Designing a minibinder for a Nocardia MarR regulator

The target is a DNA-binding transcriptional regulator of the MarR family from Nocardia.

Target sequence: MSNDHAAQRERLAAGLLSYGASFAELGRRFAAELGVHSTDAFALLEIASAESLGTPISPALLSKRIALTSGAMSSLLNRLEDAGYITRTREHTDRRVVTLRASAQVKERADEFFRPCNERQDAILAEYPPEILNQFETLLRRLTASLTS

Starting binder sequence: LEEIQREMNELYERASRGEATEEELEEIGSRLFALFREASGEDKEQLLRMIFVVSLTYDDVRDAARQ

All structures and binding changes described here are computational predictions, not experimental observations.

What happens when the starting design, the first template, takes the mutations Y12V, R49W and D59E together? In the binder's first helix, Tyr12 lies against target Thr39, Leu68 and Ala72 and hydrogen-bonds to Arg79. In its third helix, Arg49 rests on target Arg65, and Asp59 forms a salt bridge with target Arg28. The modelled interaction gets weaker, and the template is kept. The variant has no reliably predicted position on the target, so its contacts cannot be read. Losing the tyrosine's ring and hydroxyl is a plausible cost, but no single mutation can be blamed.

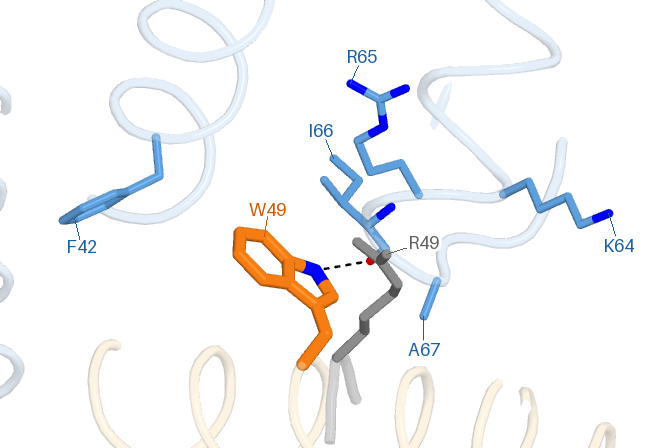
The R49W site near target Phe42 and Lys64 to Ala67, with the old side chain in gray, the new one in orange and target residues in blue. Here and below, any dashes link polar atoms that lie close in one sampled model; only those that persist from model to model count as bonds in the text.

How does V53N fare? Binder Val53, in the third helix, makes a hydrophobic contact with target Ile66. With asparagine there, the predicted interaction weakens, so valine stays. The model settles on no dependable arrangement of the complex. A likely reason is that a polar amide gives up favorable contacts with water and gets little back from an isoleucine side chain.

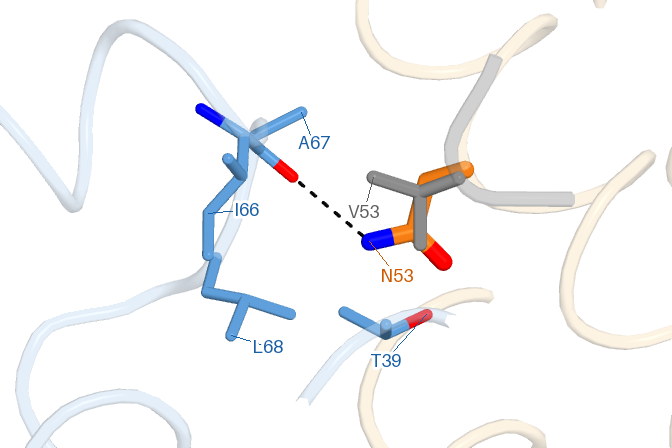
The V53N site with target Thr39, Ile66, Ala67 and Leu68.

What does N9Q do? Binder Asn9, in the first helix, hydrogen-bonds to the backbone of target Ala67 and Thr69 and fits against Leu68 and Thr69 in the same loop. The result is a weaker modelled interaction, and the mutation is dropped. The variant's placement is too uncertain to show contacts. Glutamine offers the same amide on a longer side chain, which suggests that reach matters here.

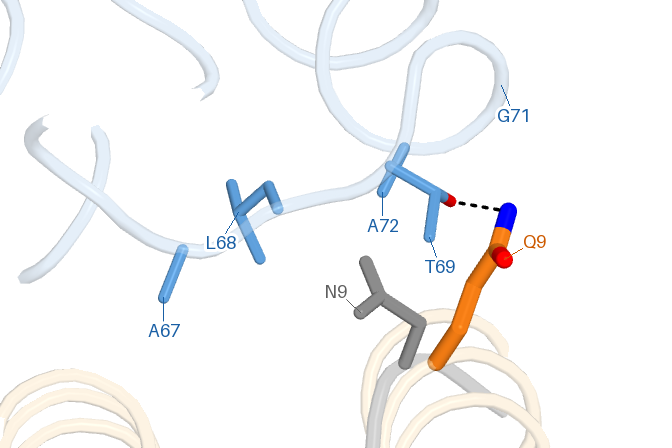
The N9Q site with target Ala67, Leu68, Thr69, Gly71 and Ala72.

What is the effect of S40N? Ser40 sits in a binder loop and only grazes target Thr148 and Ser149. The modelled interaction is essentially unchanged, and the template keeps its serine. The asparagine finds no lasting partner on the target, so this side chain probably lies too near the edge of the interface to contribute much.

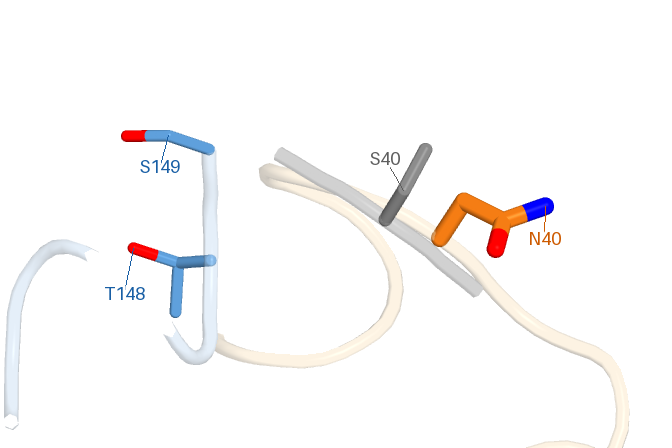
The S40N site with target Thr148 and Ser149.

What comes of Q5Y? Binder Gln5, early in the first helix, hydrogen-bonds to the backbone of target Ala67. The modelled interaction gets much stronger, and this variant becomes the template. Tyr5 lies along target Ala67, Leu68 and Thr69 and hydrogen-bonds to the backbone of Leu68 and Thr69. Elsewhere, binder Glu13 gains a hydrogen bond to the backbone of target Ala72, while binder Met50 eases away from target Ala67. Tyrosine probably suits this loop because its ring covers the surface while its hydroxyl pairs with exposed backbone groups.

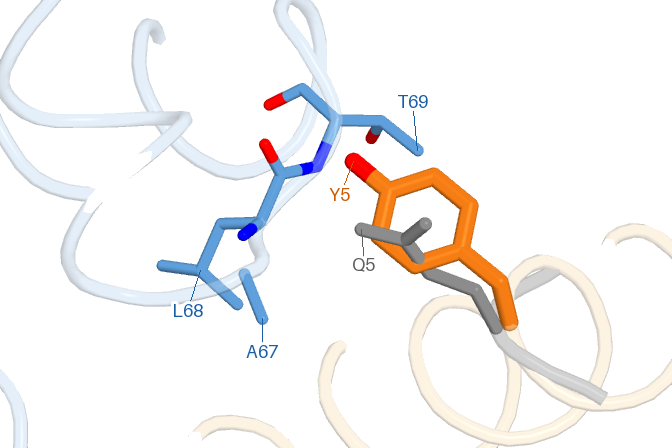
The Q5Y site with target Ala67, Leu68 and Thr69.

How does N9Q behave on this new template? Binder Asn9 still bonds to the backbone of target Ala67 and Thr69 and touches Leu68 and Thr69. The predicted interaction becomes much weaker, so Asn9 is retained. This time the contacts can be read, and Gln9 keeps those of asparagine. The losses fall on its neighbors: binder Tyr12 gives up its hydrogen bond to target Arg79, and binder Glu13 neither bonds to nor rests on target Ala72. The longer side chain may hold the loop only by displacing the next turn of the binder helix.

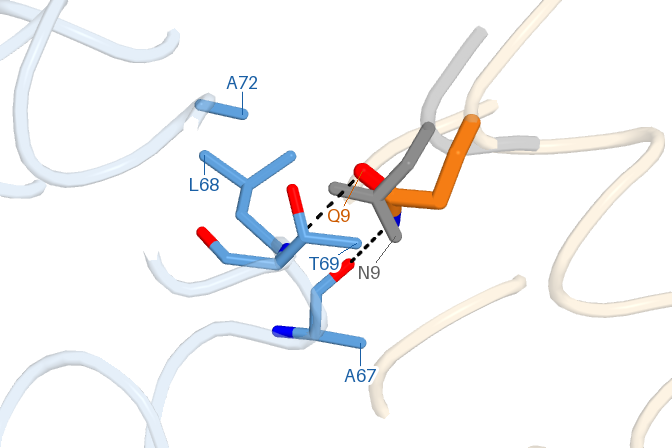
The N9Q site with target Ala67, Leu68, Thr69 and Ala72.

What follows from D60Y? Binder Asp60, in the third helix, sits against target Ser38 and hydrogen-bonds to both its side chain and its backbone. The modelled interaction weakens sharply, and the template stands. Tyr60 instead touches and hydrogen-bonds to target His37. A compact carboxylate seems well matched to the serine's hydroxyl and backbone, and the bulky ring's new contact apparently cannot replace that fit.

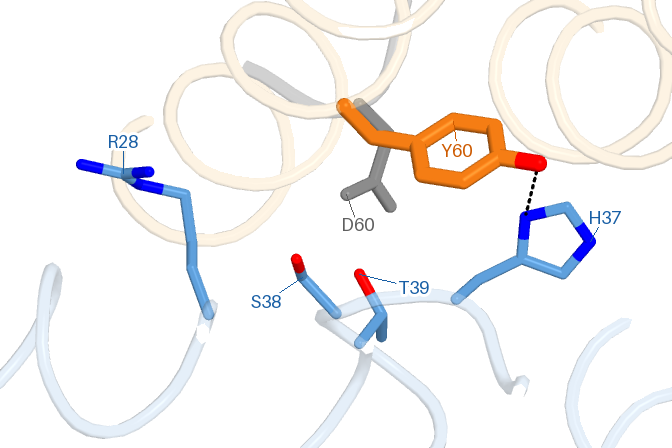
The D60Y site with target Arg28, His37, Ser38 and Thr39.

Where does M50F lead? In the template, Met50 of the binder's third helix only brushes target Ala67. The variant's modelled interaction is much weaker, and methionine stays. Phe50 does settle against Ala67, and binder Gly41 gains a backbone hydrogen bond with target Ser149, but binder Asn9 loses its bond to the Ala67 backbone. The rigid ring may crowd the target loop where the first helix holds it, so that added contact comes at the expense of a more useful one.

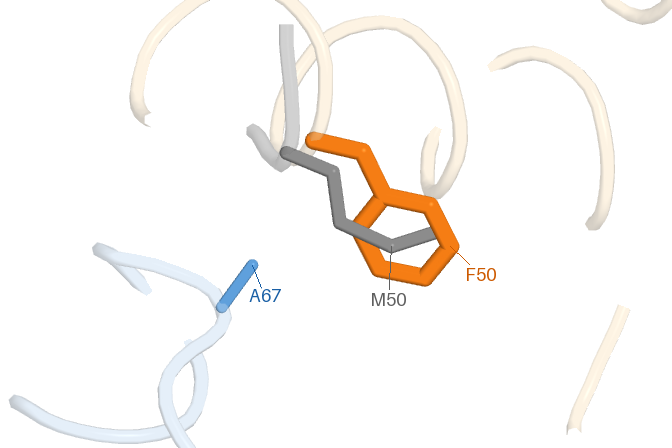
The M50F site with target Ala67.

What do E2S, Y5E and D63E do together? Binder Glu2 has no persistent target contact, Tyr5 covers the target loop from Ala67 to Thr69, and Asp63, late in the binder's third helix, forms a salt bridge with target Arg28. The computed interaction is far weaker, and none of the mutations is kept. Ser2 also stays clear of the target, Glu5 hardly reaches target Ala67, and Glu63 only skims target Arg28. Given the earlier gain from Q5Y, losing the tyrosine is a likely cause, although the lost salt bridge may contribute.

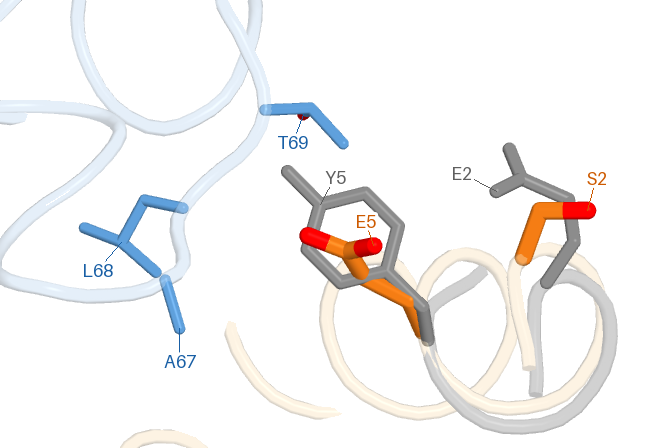
The Y5E and E2S sites with target Ala67, Leu68 and Thr69.

How does the complex respond to F52R? Binder Phe52, in the third helix, leans on target Phe42. The modelled interaction gets stronger, making this variant the new template. Arg52 still lies against Phe42 and adds a hydrogen bond to the backbone of target Arg65, while binder Val53 gains contact with target Leu68. Arginine appears to do two jobs here, with its long side chain preserving the packing and its guanidinium tip reaching a backbone carbonyl.

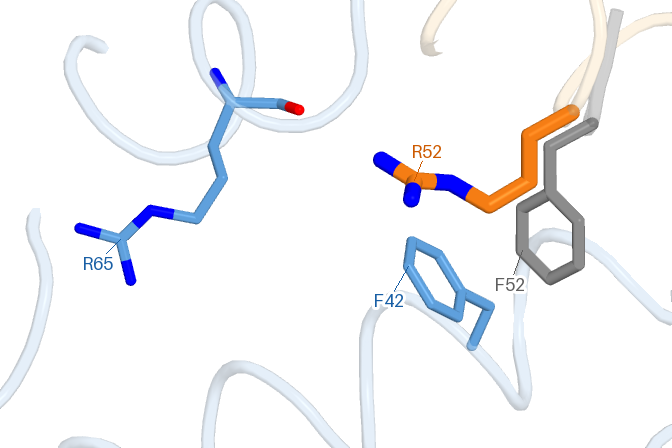
The F52R site with target Phe42 and Arg65.

What does E45D bring? Binder Glu45, near the start of the third helix, touches target Thr148. The predicted interaction stays about the same, and glutamate is retained. The shorter aspartate keeps the charge but scarcely reaches Thr148, which suggests that close contact at this spot adds little.

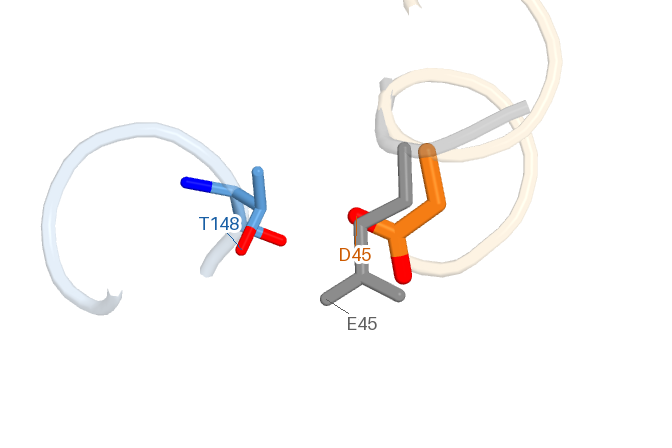
The E45D site with target Thr148.

What happens with E13H, R49N and D63I combined? Binder Glu13 touches target Ala72 and bonds to its backbone, binder Arg49 lies along target Arg65, and binder Asp63 is only just in contact with target Arg28 in this template. A much weaker modelled interaction results, and the variant is set aside. Neither His13 nor Ile63 holds on to the target. Asn49 touches Arg65 and hydrogen-bonds to its backbone, while binder Arg52 loses its own bond there. The two binder residues may compete for the same carbonyl, but that effect cannot be separated from the other mutations.

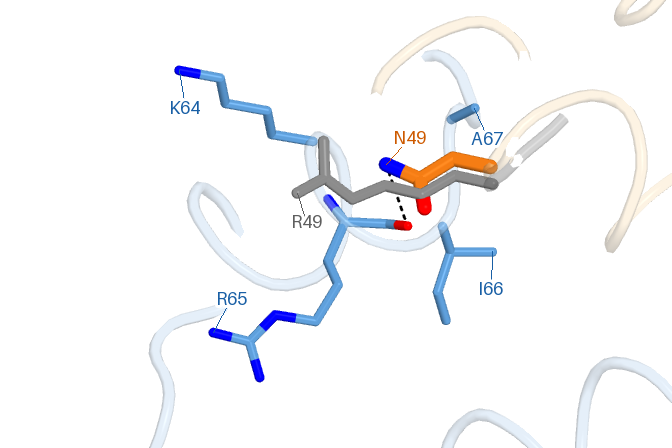
The R49N site with target Lys64, Arg65, Ile66 and Ala67.

How does R52M compare with the template? Binder Arg52 rests on target Phe42 and bonds to the backbone of target Arg65. The modelled interaction gets weaker, so arginine remains. Met52 preserves the Phe42 contact but lacks the hydrogen bond, and binder Glu13 also loses its bond to target Ala72. Both phenylalanine and methionine supply packing alone and fall short of arginine, which supports the idea that its polar tip matters.

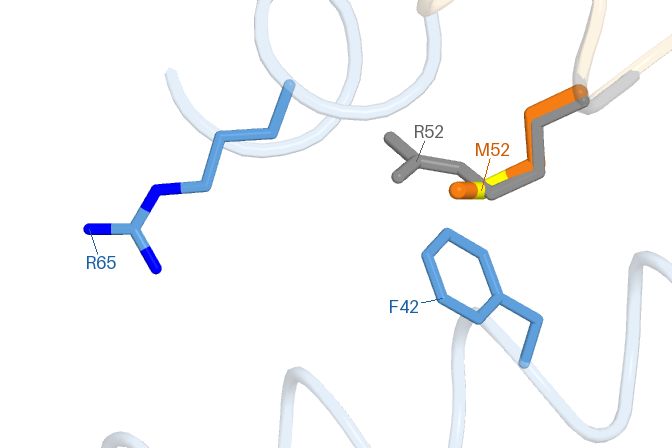
The R52M site with target Phe42 and Arg65.

What is the joint effect of M8V, N9L and E45Q? In the binder's first helix, Met8 touches target Ala67, and Asn9 bonds to the backbone of target Ala67 and Thr69. Binder Glu45 meets target Thr148. The predicted interaction weakens greatly, and the template is unchanged. No trustworthy arrangement of the complex emerges. Leucine's side chain cannot make the hydrogen bonds of asparagine, so N9L is a reasonable suspect, though this variant does not isolate it.

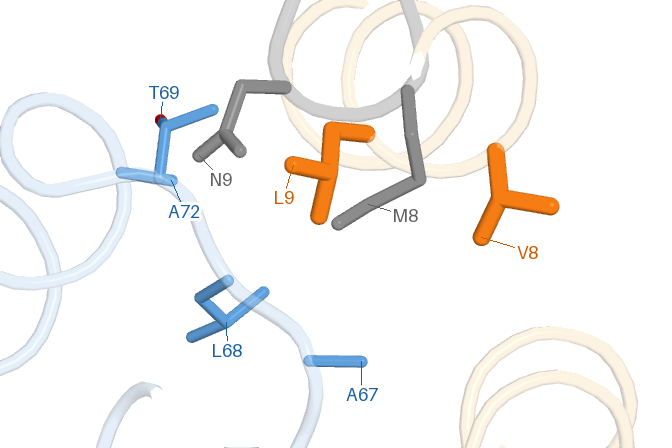
The N9L and M8V sites with target Ala67, Leu68, Thr69 and Ala72.

What happens when Y5Q restores the starting residue? Binder Tyr5 now lies against target Ala67 and Thr69 and bonds to the backbone of Leu68 and Thr69. The modelled interaction becomes much weaker, and tyrosine is kept. Gln5 makes only glancing contact with target Ala67 and Leu68. The tyrosine thus still matters with binder Arg52 present, probably because a flexible amide cannot cover the loop as the ring does.

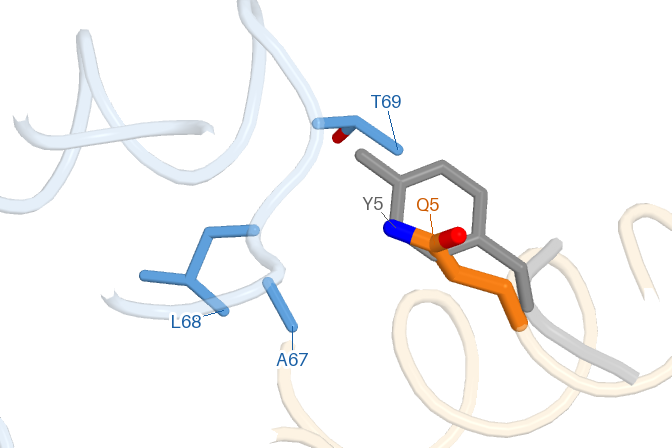
The Y5Q site with target Ala67, Leu68 and Thr69.

What do S16M, D43E and D59L do as a set? Ser16, in the binder's first helix, lightly touches target His37 and Arg79. In its third helix, Asp43 has no regular target partner, and Asp59 rests against target Arg28. The modelled interaction gets stronger, and all three mutations pass into the template. Met16 sits against target His37, Leu59 contacts target Ala24 and Arg28, and Glu43 remains off the interface. Binder Arg62 gains a salt bridge with target Glu25, and binder Asp63 closes up on target Arg28, while binder Glu13 loses its hydrogen bond to target Ala72. Added nonpolar packing at positions 16 and 59 is a plausible explanation, but neither can be credited alone.

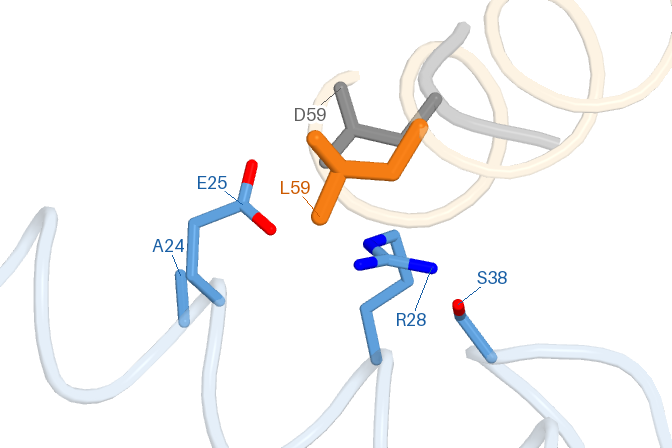
The D59L site with target Ala24, Glu25, Arg28 and Ser38.

This variant is the best design overall. It carries Q5Y, S16M, D43E, F52R and D59L, its interface is predicted with confidence, and its modelled interaction is much stronger than that of the starting design.

Final binder sequence: LEEIYREMNELYERAMRGEATEEELEEIGSRLFALFREASGEEKEQLLRMIRVVSLTYLDVRDAARQ

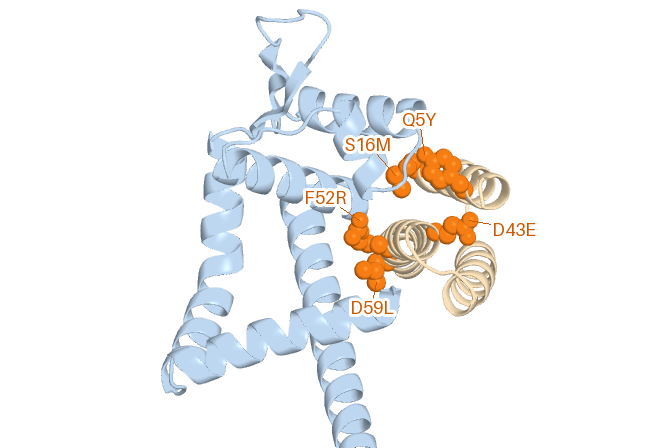
The whole final complex, with the target in pale blue, the binder in pale orange and the side chains that differ from the start as orange spheres.

The predictions favor a binder whose first helix holds the target loop from Ala67 to Thr69 through both packing and hydrogen bonds to its backbone. That means tyrosine at binder position 5 and the short amide of asparagine at position 9. Binder Met8 and Tyr12 add packing nearby, though neither is tested alone. On the third helix, the predictions favor arginine at 52 to span target Phe42 and the Arg65 backbone, a hydrophobic residue such as valine at 53 against target Ile66 and Leu68, and aspartate at 60 to pair with target Ser38. Methionine at 16 and leucine at 59 extend the interface to target His37 and Ala24, with support only as part of a group of mutations.

Binder positions 40 and 45 tolerate the conservative single mutations tried, without predicted gain. The predictions argue against trading the ring at 5 for a flexible polar side chain, lengthening the amide at 9, removing the hydrogen-bonding tip at 52, making 53 polar, and placing bulky aromatic rings at 50 or 60.